Tuning a minibinder against a LysM domain-containing protein

The target, from a Phycisphaerae bacterium: MSKQFVIQSRTAGDDGQRLALGTRTEIVRALSKFNTMPEIDGGDILYGPGIKIELPPEEDVQQMLLQIVEEEIAWLPIVRLAKHFDWSVMDIDSGRELQP

The starting binder, 83 residues long: SLKIYSDEKVKKKIEEIKERLEKLIKDGASEEEVEQLLDYTEAVYSHLTKAQKKKFKKVFAKVYKDLLKLYRAFFGDDDEDDQ

This is the structural model for those sequences.
Amino acid sequence: MSKQFVIQSRTAGDDGQRLALGTRTEIVRALSKFNTMPEIDGGDILYGPGIKIELPPEEDVQQMLLQIVEEEIAWLPIVRLAKHFDWSVMDIDSGRELQP
Amino acid sequence: SLKIYSDEKVKKKIEEIKERLEKLIKDGASEEEVEQLLDYTEAVYSHLTKAQKKKFKKVFAKVYKDLLKLYRAFFGDDDEDDQ
């Protein structure tokens, strides 16, 4: 039973397109401070408290997939990440953005 | 394994988290105090085995619900004046 979200930058560029979230290296380093890190070096899936975040293959990360693994505890890290990084977190099914 | 907590140690850490949470709610909290408690709670949870997560599931769910409420009060959307 997994609920999925798309993580994107809240900041739009000059043409209205969203800016990149950062490089893969920057994102992995930043998320490790929130107990969200890969099981193996270079892994595409970062495991956190009740969540996992999947990185796309591109070096400049435009968006990431967040999946709820443990619903009872997942909302705190999701809200915390969204607020701390000022990320847009959008429910894939409804298209509604999470209000932290 | 290197960092497996005994169940008794898990219970003590949960009690510590609850006490700190209640103190922050009662006495008021700074942003830094809230973030430190959140960091600690997530670190404790990440060290639990699958069996421990299952065993302490309800207790942690309650803790996380209260922490989320506190976090939103400090960092969430503009508060409306709810009476």

The site is a largely helical patch of the target, where nonpolar Ile73, Leu76, Val79 and nearby Pro49 lie among charged Glu70, Glu72, Arg80 and Lys83. The binder meets it with its second and third helices. All structures and outcomes here come from computer predictions, not measurements. Every mutation is in the binder, and each variant is compared with the current lead, initially the starting design.

1. With leucine in place of Tyr45 and histidine in place of Tyr71, the predicted verdict is a weaker binder. In the lead, Tyr45 hydrogen-bonds to the target's Glu70 and rests on its Ile73, while Tyr71 covers the target's Leu76, Val79 and Arg80. The variant cannot be placed reliably, so losing those contacts is only a plausible cause.

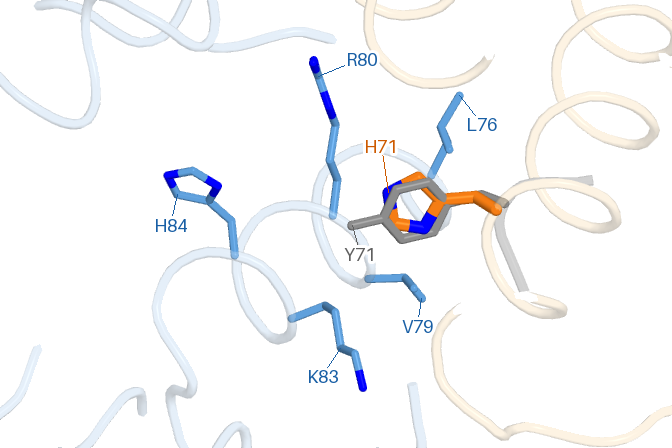
Histidine in place of Tyr71, overlaid on the earlier pose near the target's Leu76, Val79 and Arg80, with the old side chain gray, the new one orange and target residues blue. The close-ups each come from a single predicted structure, whose polar contacts are dashed; some don't hold up in repeat predictions, and the text doesn't count them.

2. The binder bearing lysine in place of both Glu42 and Arg72 is predicted to hold less well. Arg72 only grazed the target, but Glu42 formed a salt bridge with the target's Arg80. Lysine there would face a like charge, though no trustworthy pose emerges to support that explanation.

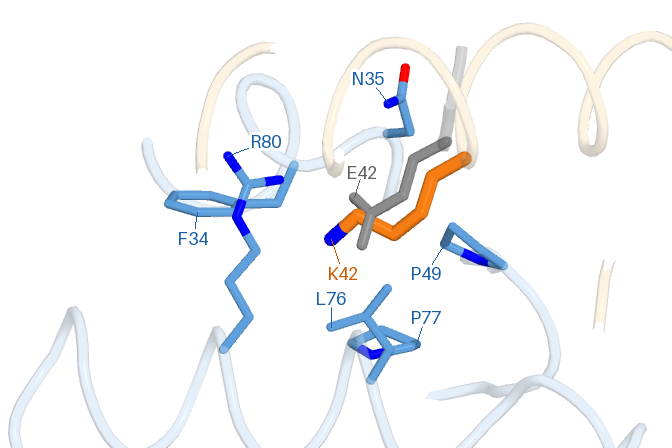
Lysine in place of Glu42, overlaid on the earlier pose near the target's Asn35, Pro49 and Arg80.

3. Isoleucine in place of Leu38, with phenylalanine in place of Glu80, greatly improves predicted binding. Like leucine, Ile38 lies against the target's Leu76 and Arg80, and binder position 80 makes no lasting contact before or after. The binder's Glu42 gains a hydrogen bond to the target's Asn35, but these small shifts hardly explain so large a gain. This becomes the current lead.

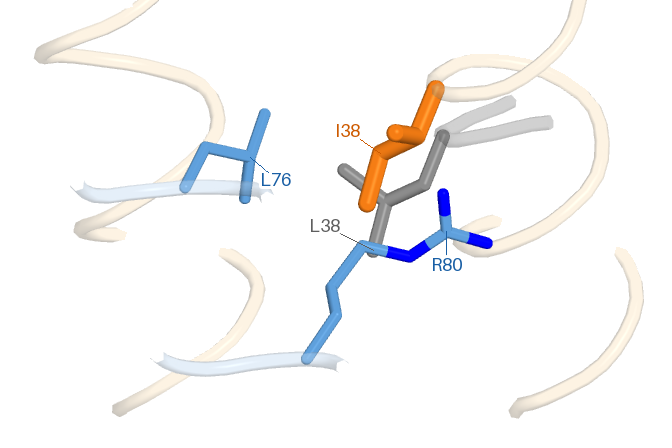
Isoleucine in place of Leu38, beside the target's Leu76 and Arg80.

4. With glutamine in place of Leu67 and methionine in place of Leu68, expected binding drops sharply. Met68 keeps leucine's contacts with the target's Trp75, Leu76 and Val79, but Gln67 only skims that Leu76, and the binder's Ala61 leaves the target's Glu72. A polar amide probably makes a poor cover for this greasy patch.

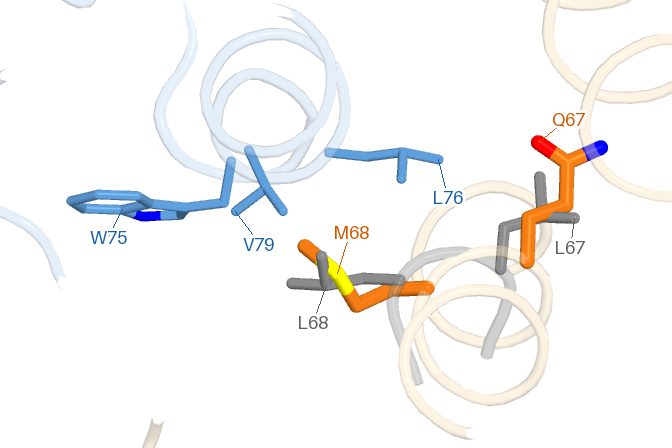
Glutamine in place of Leu67 and methionine in place of Leu68, near the target's Trp75, Leu76 and Val79.

5. Swap in glutamine for Glu35 and serine for Tyr45, and the modelled binder ends up much weaker. The salt bridge from position 35 to the target's Arg80 becomes a hydrogen bond. Serine, apparently too short, loses tyrosine's hold on the target's Glu70 and Ile73. Either loss could matter.

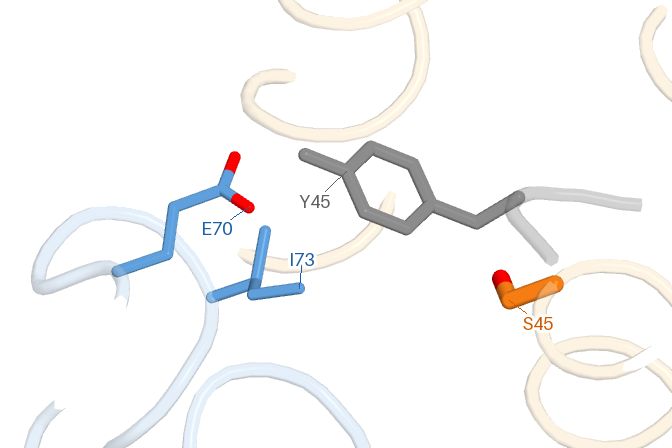
Serine in place of Tyr45, near the target's Glu70 and Ile73.

6. For this binder, histidine in place of Glu35 plus glutamate in place of Ile38 severely hinders predicted binding. No reliable pose results. The pair removes an acidic partner of the target's Arg80 and puts a charge where isoleucine covered the target's Leu76, both likely costs.

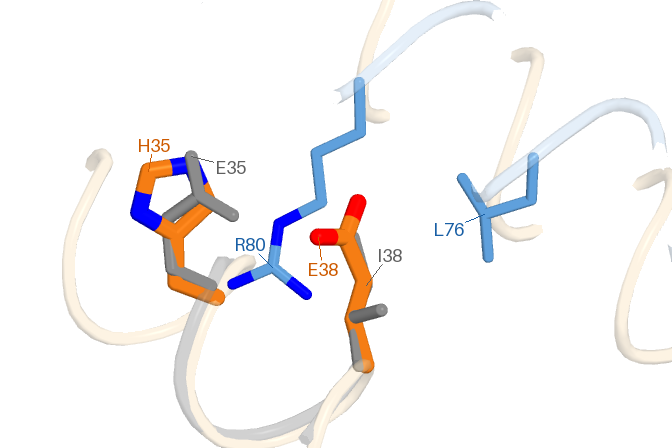
Histidine in place of Glu35 and glutamate in place of Ile38, near the target's Leu76 and Arg80.

7. For leucine in place of Tyr71 and methionine in place of Arg72, the computed verdict is poorer binding. Tyrosine spanned the target's Val79, Arg80 and Lys83, whereas leucine reaches only Arg80. Met72 also gives up arginine's contact with the target's Val79, so thinner coverage of this end of the site may be responsible.

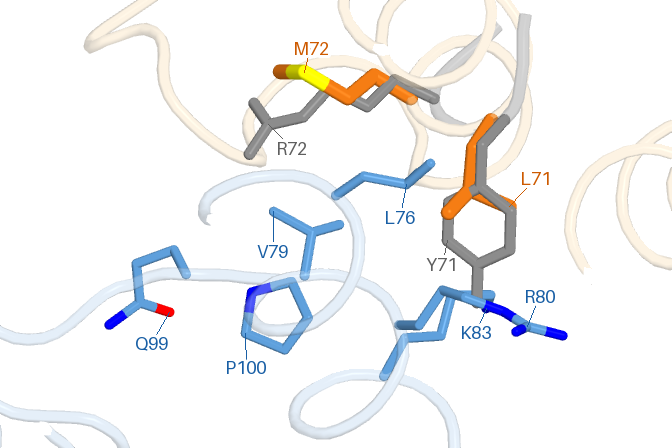
Leucine in place of Tyr71 and methionine in place of Arg72, near the target's Val79, Arg80 and Lys83.

8. The binder carrying glutamine in place of Glu42 and lysine in place of Asp77 is expected to stick less well than the lead. Gln42 still touches the target's Pro49, but trades the salt bridge to its Arg80 for a hydrogen bond and loses the bond to its Asn35. The binder's Leu68 also slips off the target's Trp75. Binder position 77 makes no stable contact, suggesting that the charge at 42 matters.

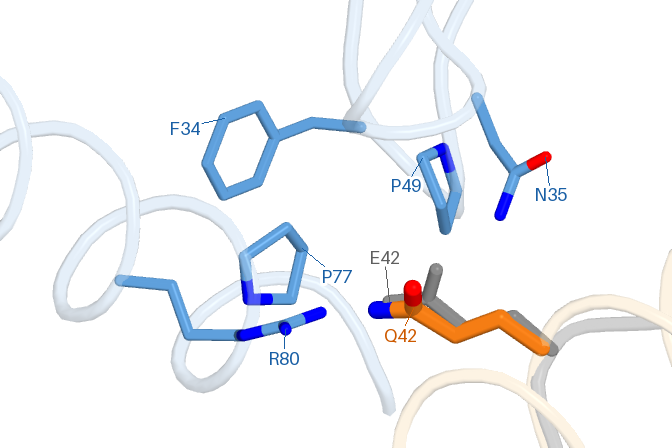
Glutamine in place of Glu42, among the target's Asn35, Pro49 and Arg80.

9. Introducing glutamate in place of Asp39 and lysine in place of Phe75 impairs modelled binding. Glu39 keeps the charge but loses the salt bridge to the target's Arg80, so side-chain length seems important. Lys75 sits closer against the target's Lys83 than phenylalanine did, but brings like charges together.

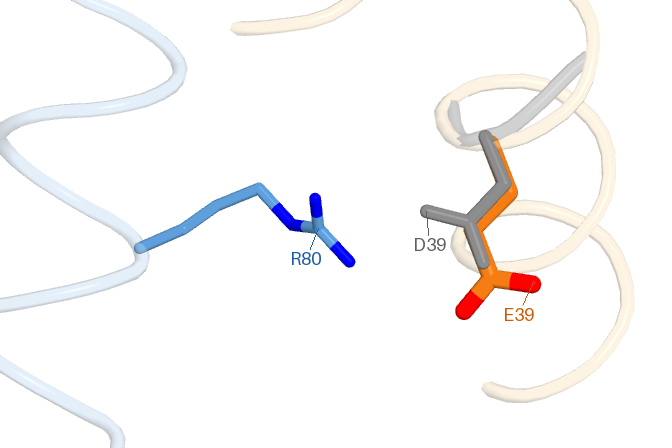
Glutamate in place of Asp39, near the target's Arg80.

10. With tyrosine in place of Ile38 and lysine in place of Ala61, predicted binding is greatly reduced. Tyr38 adds a contact with the target's Pro77, and Lys61 touches the target's Glu72 as alanine did, without a salt bridge. Meanwhile the binder's Glu42 loses its bridge to the target's Arg80, and its Tyr64 leaves the target's Leu76. The added bulk may displace these neighbors.

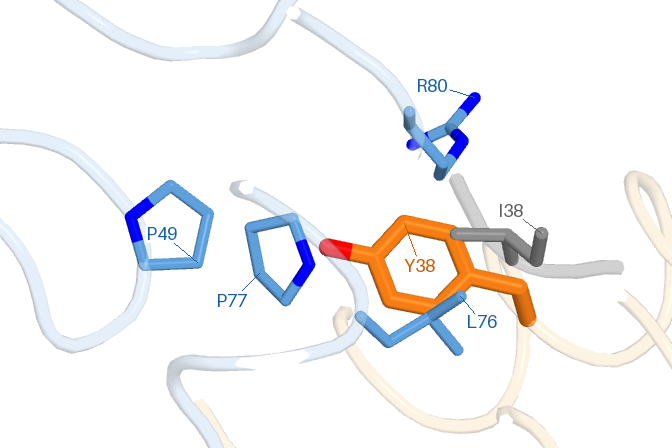
Tyrosine in place of Ile38, beside the target's Leu76, Pro77 and Arg80.

11. Put phenylalanine in place of Tyr64 and methionine in place of Arg72, and the binder is predicted to be stronger. Phe64 keeps the target's Ile73 and Leu76 and adds its Pro49, which the binder's Tyr45 now touches too. Met72 loosens contact with the target's Val79. Shedding the hydroxyl may suit these nonpolar surroundings, though neither mutation is tested alone. Both carry forward in the new lead.

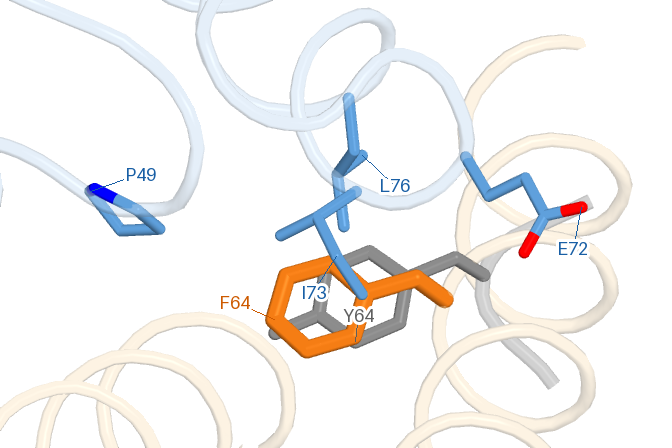
Phenylalanine in place of Tyr64, beside the target's Pro49, Ile73 and Leu76.

12. Tyrosine in place of Leu67, together with threonine in place of Leu68, badly hurts computed binding. Tyr67 still meets the target's Leu76, but Thr68 only brushes it and loses the target's Val79. The binder's Phe64 also leaves the target's Pro49. Threonine is probably too small and polar to stand in for leucine.

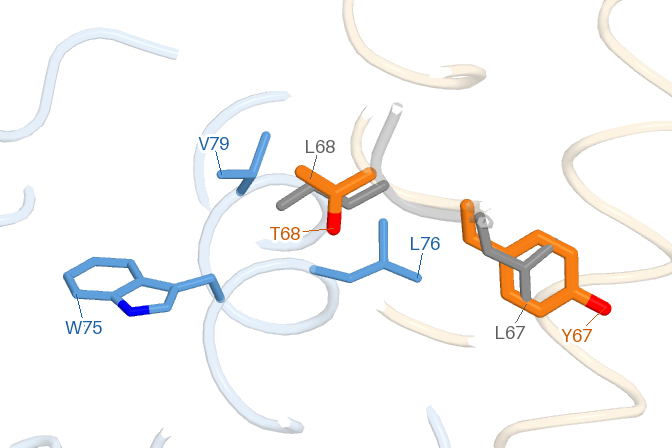
Tyrosine in place of Leu67 and threonine in place of Leu68, near the target's Trp75, Leu76 and Val79.

13. With alanine in place of Glu42 and phenylalanine in place of Leu67, the predicted verdict is weaker binding. Ala42 touches the target's Asn35 but loses its Pro49 and the salt bridge to its Arg80, and the binder's Tyr45 packs less against the target's Glu70. Phe67 stays on the target's Leu76, making the missing glutamate the likelier cause.

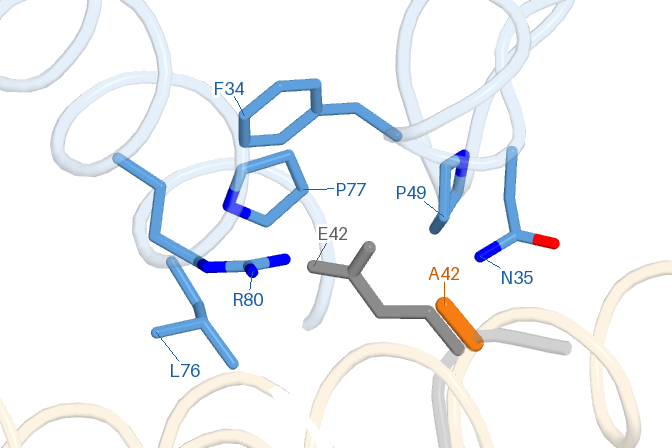
Alanine in place of Glu42, near the target's Asn35, Pro49 and Arg80.

14. The binder bearing valine in place of Ile38 and tyrosine in place of Glu42 is predicted to hold far less well. Val38 keeps isoleucine's partners. Tyr42 lies across the target's Pro49, Leu76 and Pro77 and hydrogen-bonds to the backbone of its Ile73. However, the salt bridge to the target's Arg80 disappears, and the binder's Tyr45 and Phe64 both leave the target's Pro49. The new contacts apparently cannot repay those losses.

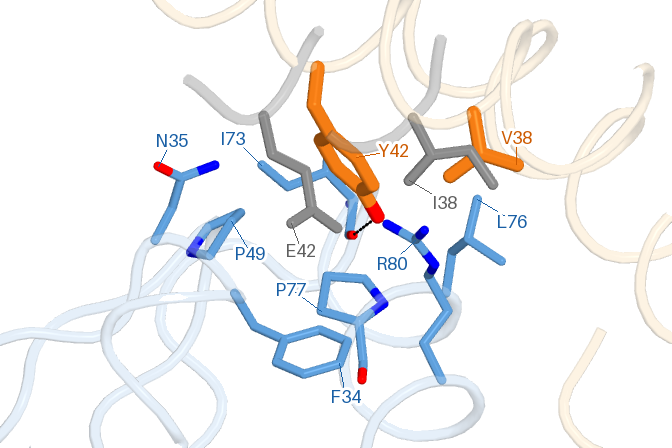
Valine in place of Ile38 and tyrosine in place of Glu42, among the target's Pro49, Ile73, Leu76, Pro77 and Arg80.

15. Introducing methionine in place of Ala61 and leucine in place of Tyr71 strongly impairs expected binding. Met61 keeps alanine's contact with the target's Glu72, but Leu71 retains only the target's Arg80, losing its Leu76 and Val79. The binder's Tyr45 and Phe64 also lose the target's Pro49. As in variant 7, leucine seems to cover too little.

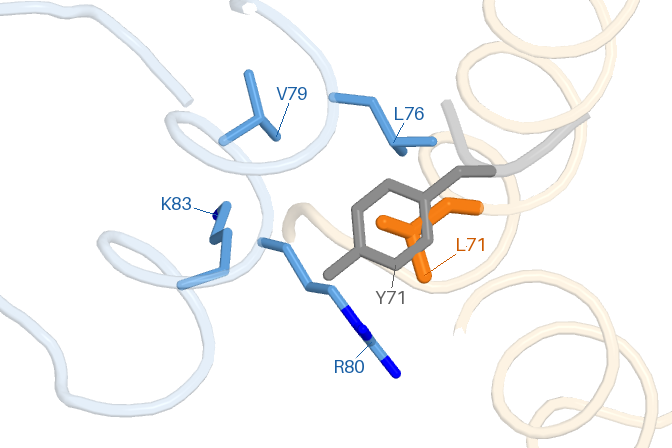
Leucine in place of Tyr71, near the target's Leu76, Val79 and Arg80.

16. With asparagine in place of Ser46 and serine in place of Asp79, predicted binding is enhanced. Ser46 only grazed the target, while the longer Asn46 hydrogen-bonds to the backbone of the target's Asn35. That bond plausibly helps, since binder position 79 has no lasting contact either way. Although the binder's Tyr45 loses the target's Pro49, this becomes the current lead.

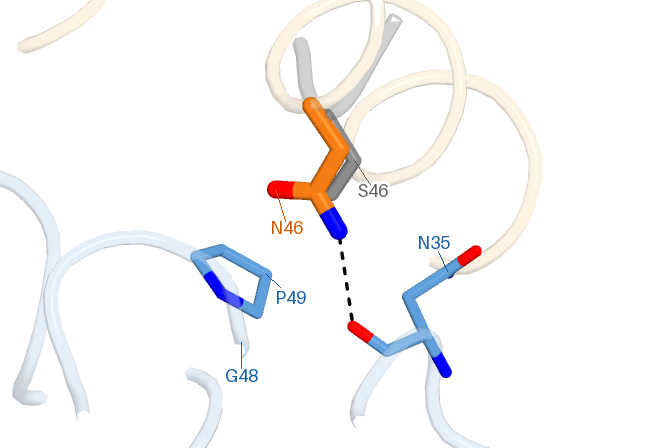
Asparagine in place of Ser46, beside the target's Asn35, Gly48 and Pro49.

17. Swap in arginine for Lys57 and phenylalanine for Asp82, and modelled binding stays about level with the lead. Like lysine, Arg57 makes only glancing contact around the target's Glu72. Unlike aspartate, Phe82 settles on the target's Phe5, Trp75, Arg96 and Leu98. The contacts don't explain why this brings no gain, and neither mutation is kept.

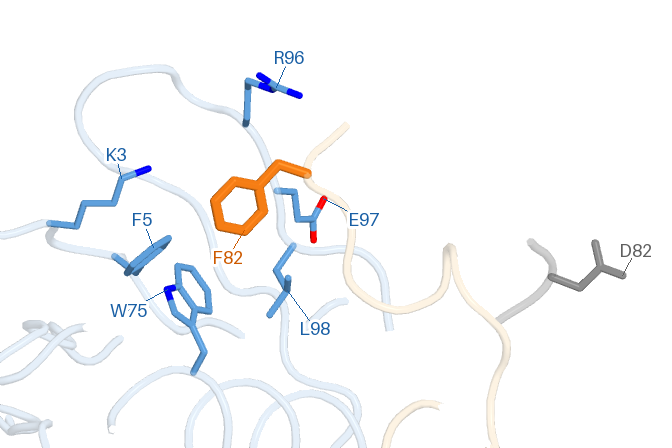
Phenylalanine in place of Asp82, with the earlier binder overlaid on the new pose, near the target's Phe5, Trp75, Arg96 and Leu98.

The best design is variant 16, predicted to bind far better than the start, with a confidently modelled interface. It carries the mutations Ile38, Asn46, Phe64, Met72, Ser79 and Phe80.

Its sequence: SLKIYSDEKVKKKIEEIKERLEKLIKDGASEEEVEQLIDYTEAVYNHLTKAQKKKFKKVFAKVFKDLLKLYMAFFGDDSFDDQ

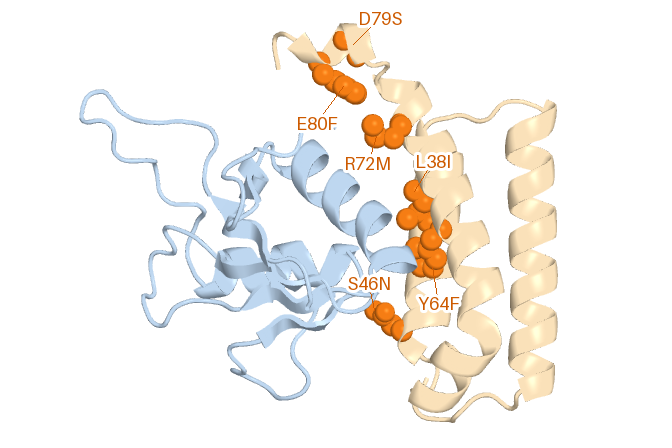
The final complex, with the target pale blue, the binder pale orange and side chains that differ from the start as orange spheres.

So what does this target want? Because the mutations come in pairs, preferences at single positions are inferences. The predictions favor acidic side chains around the target's Arg80, supplied by the binder's Glu35, Asp39 and Glu42. Beside these, they favor a nonpolar cover for the target's Leu76, made of the binder's Ile38, Phe64, Leu67 and Leu68. At the edges, they favor binder Tyr45 against the target's Glu70 and Ile73, binder Tyr71 over its Val79, and binder Asn46 bonding to the backbone of its Asn35.

On the binder, the predictions argue against removing or reversing those negative charges, lengthening Asp39, shrinking either tyrosine, putting polar residues in the nonpolar cover, or adding bulk at positions 38, 42 and 61. They favor keeping the fit around the target's Leu76 and Arg80 over simply touching more of its surface.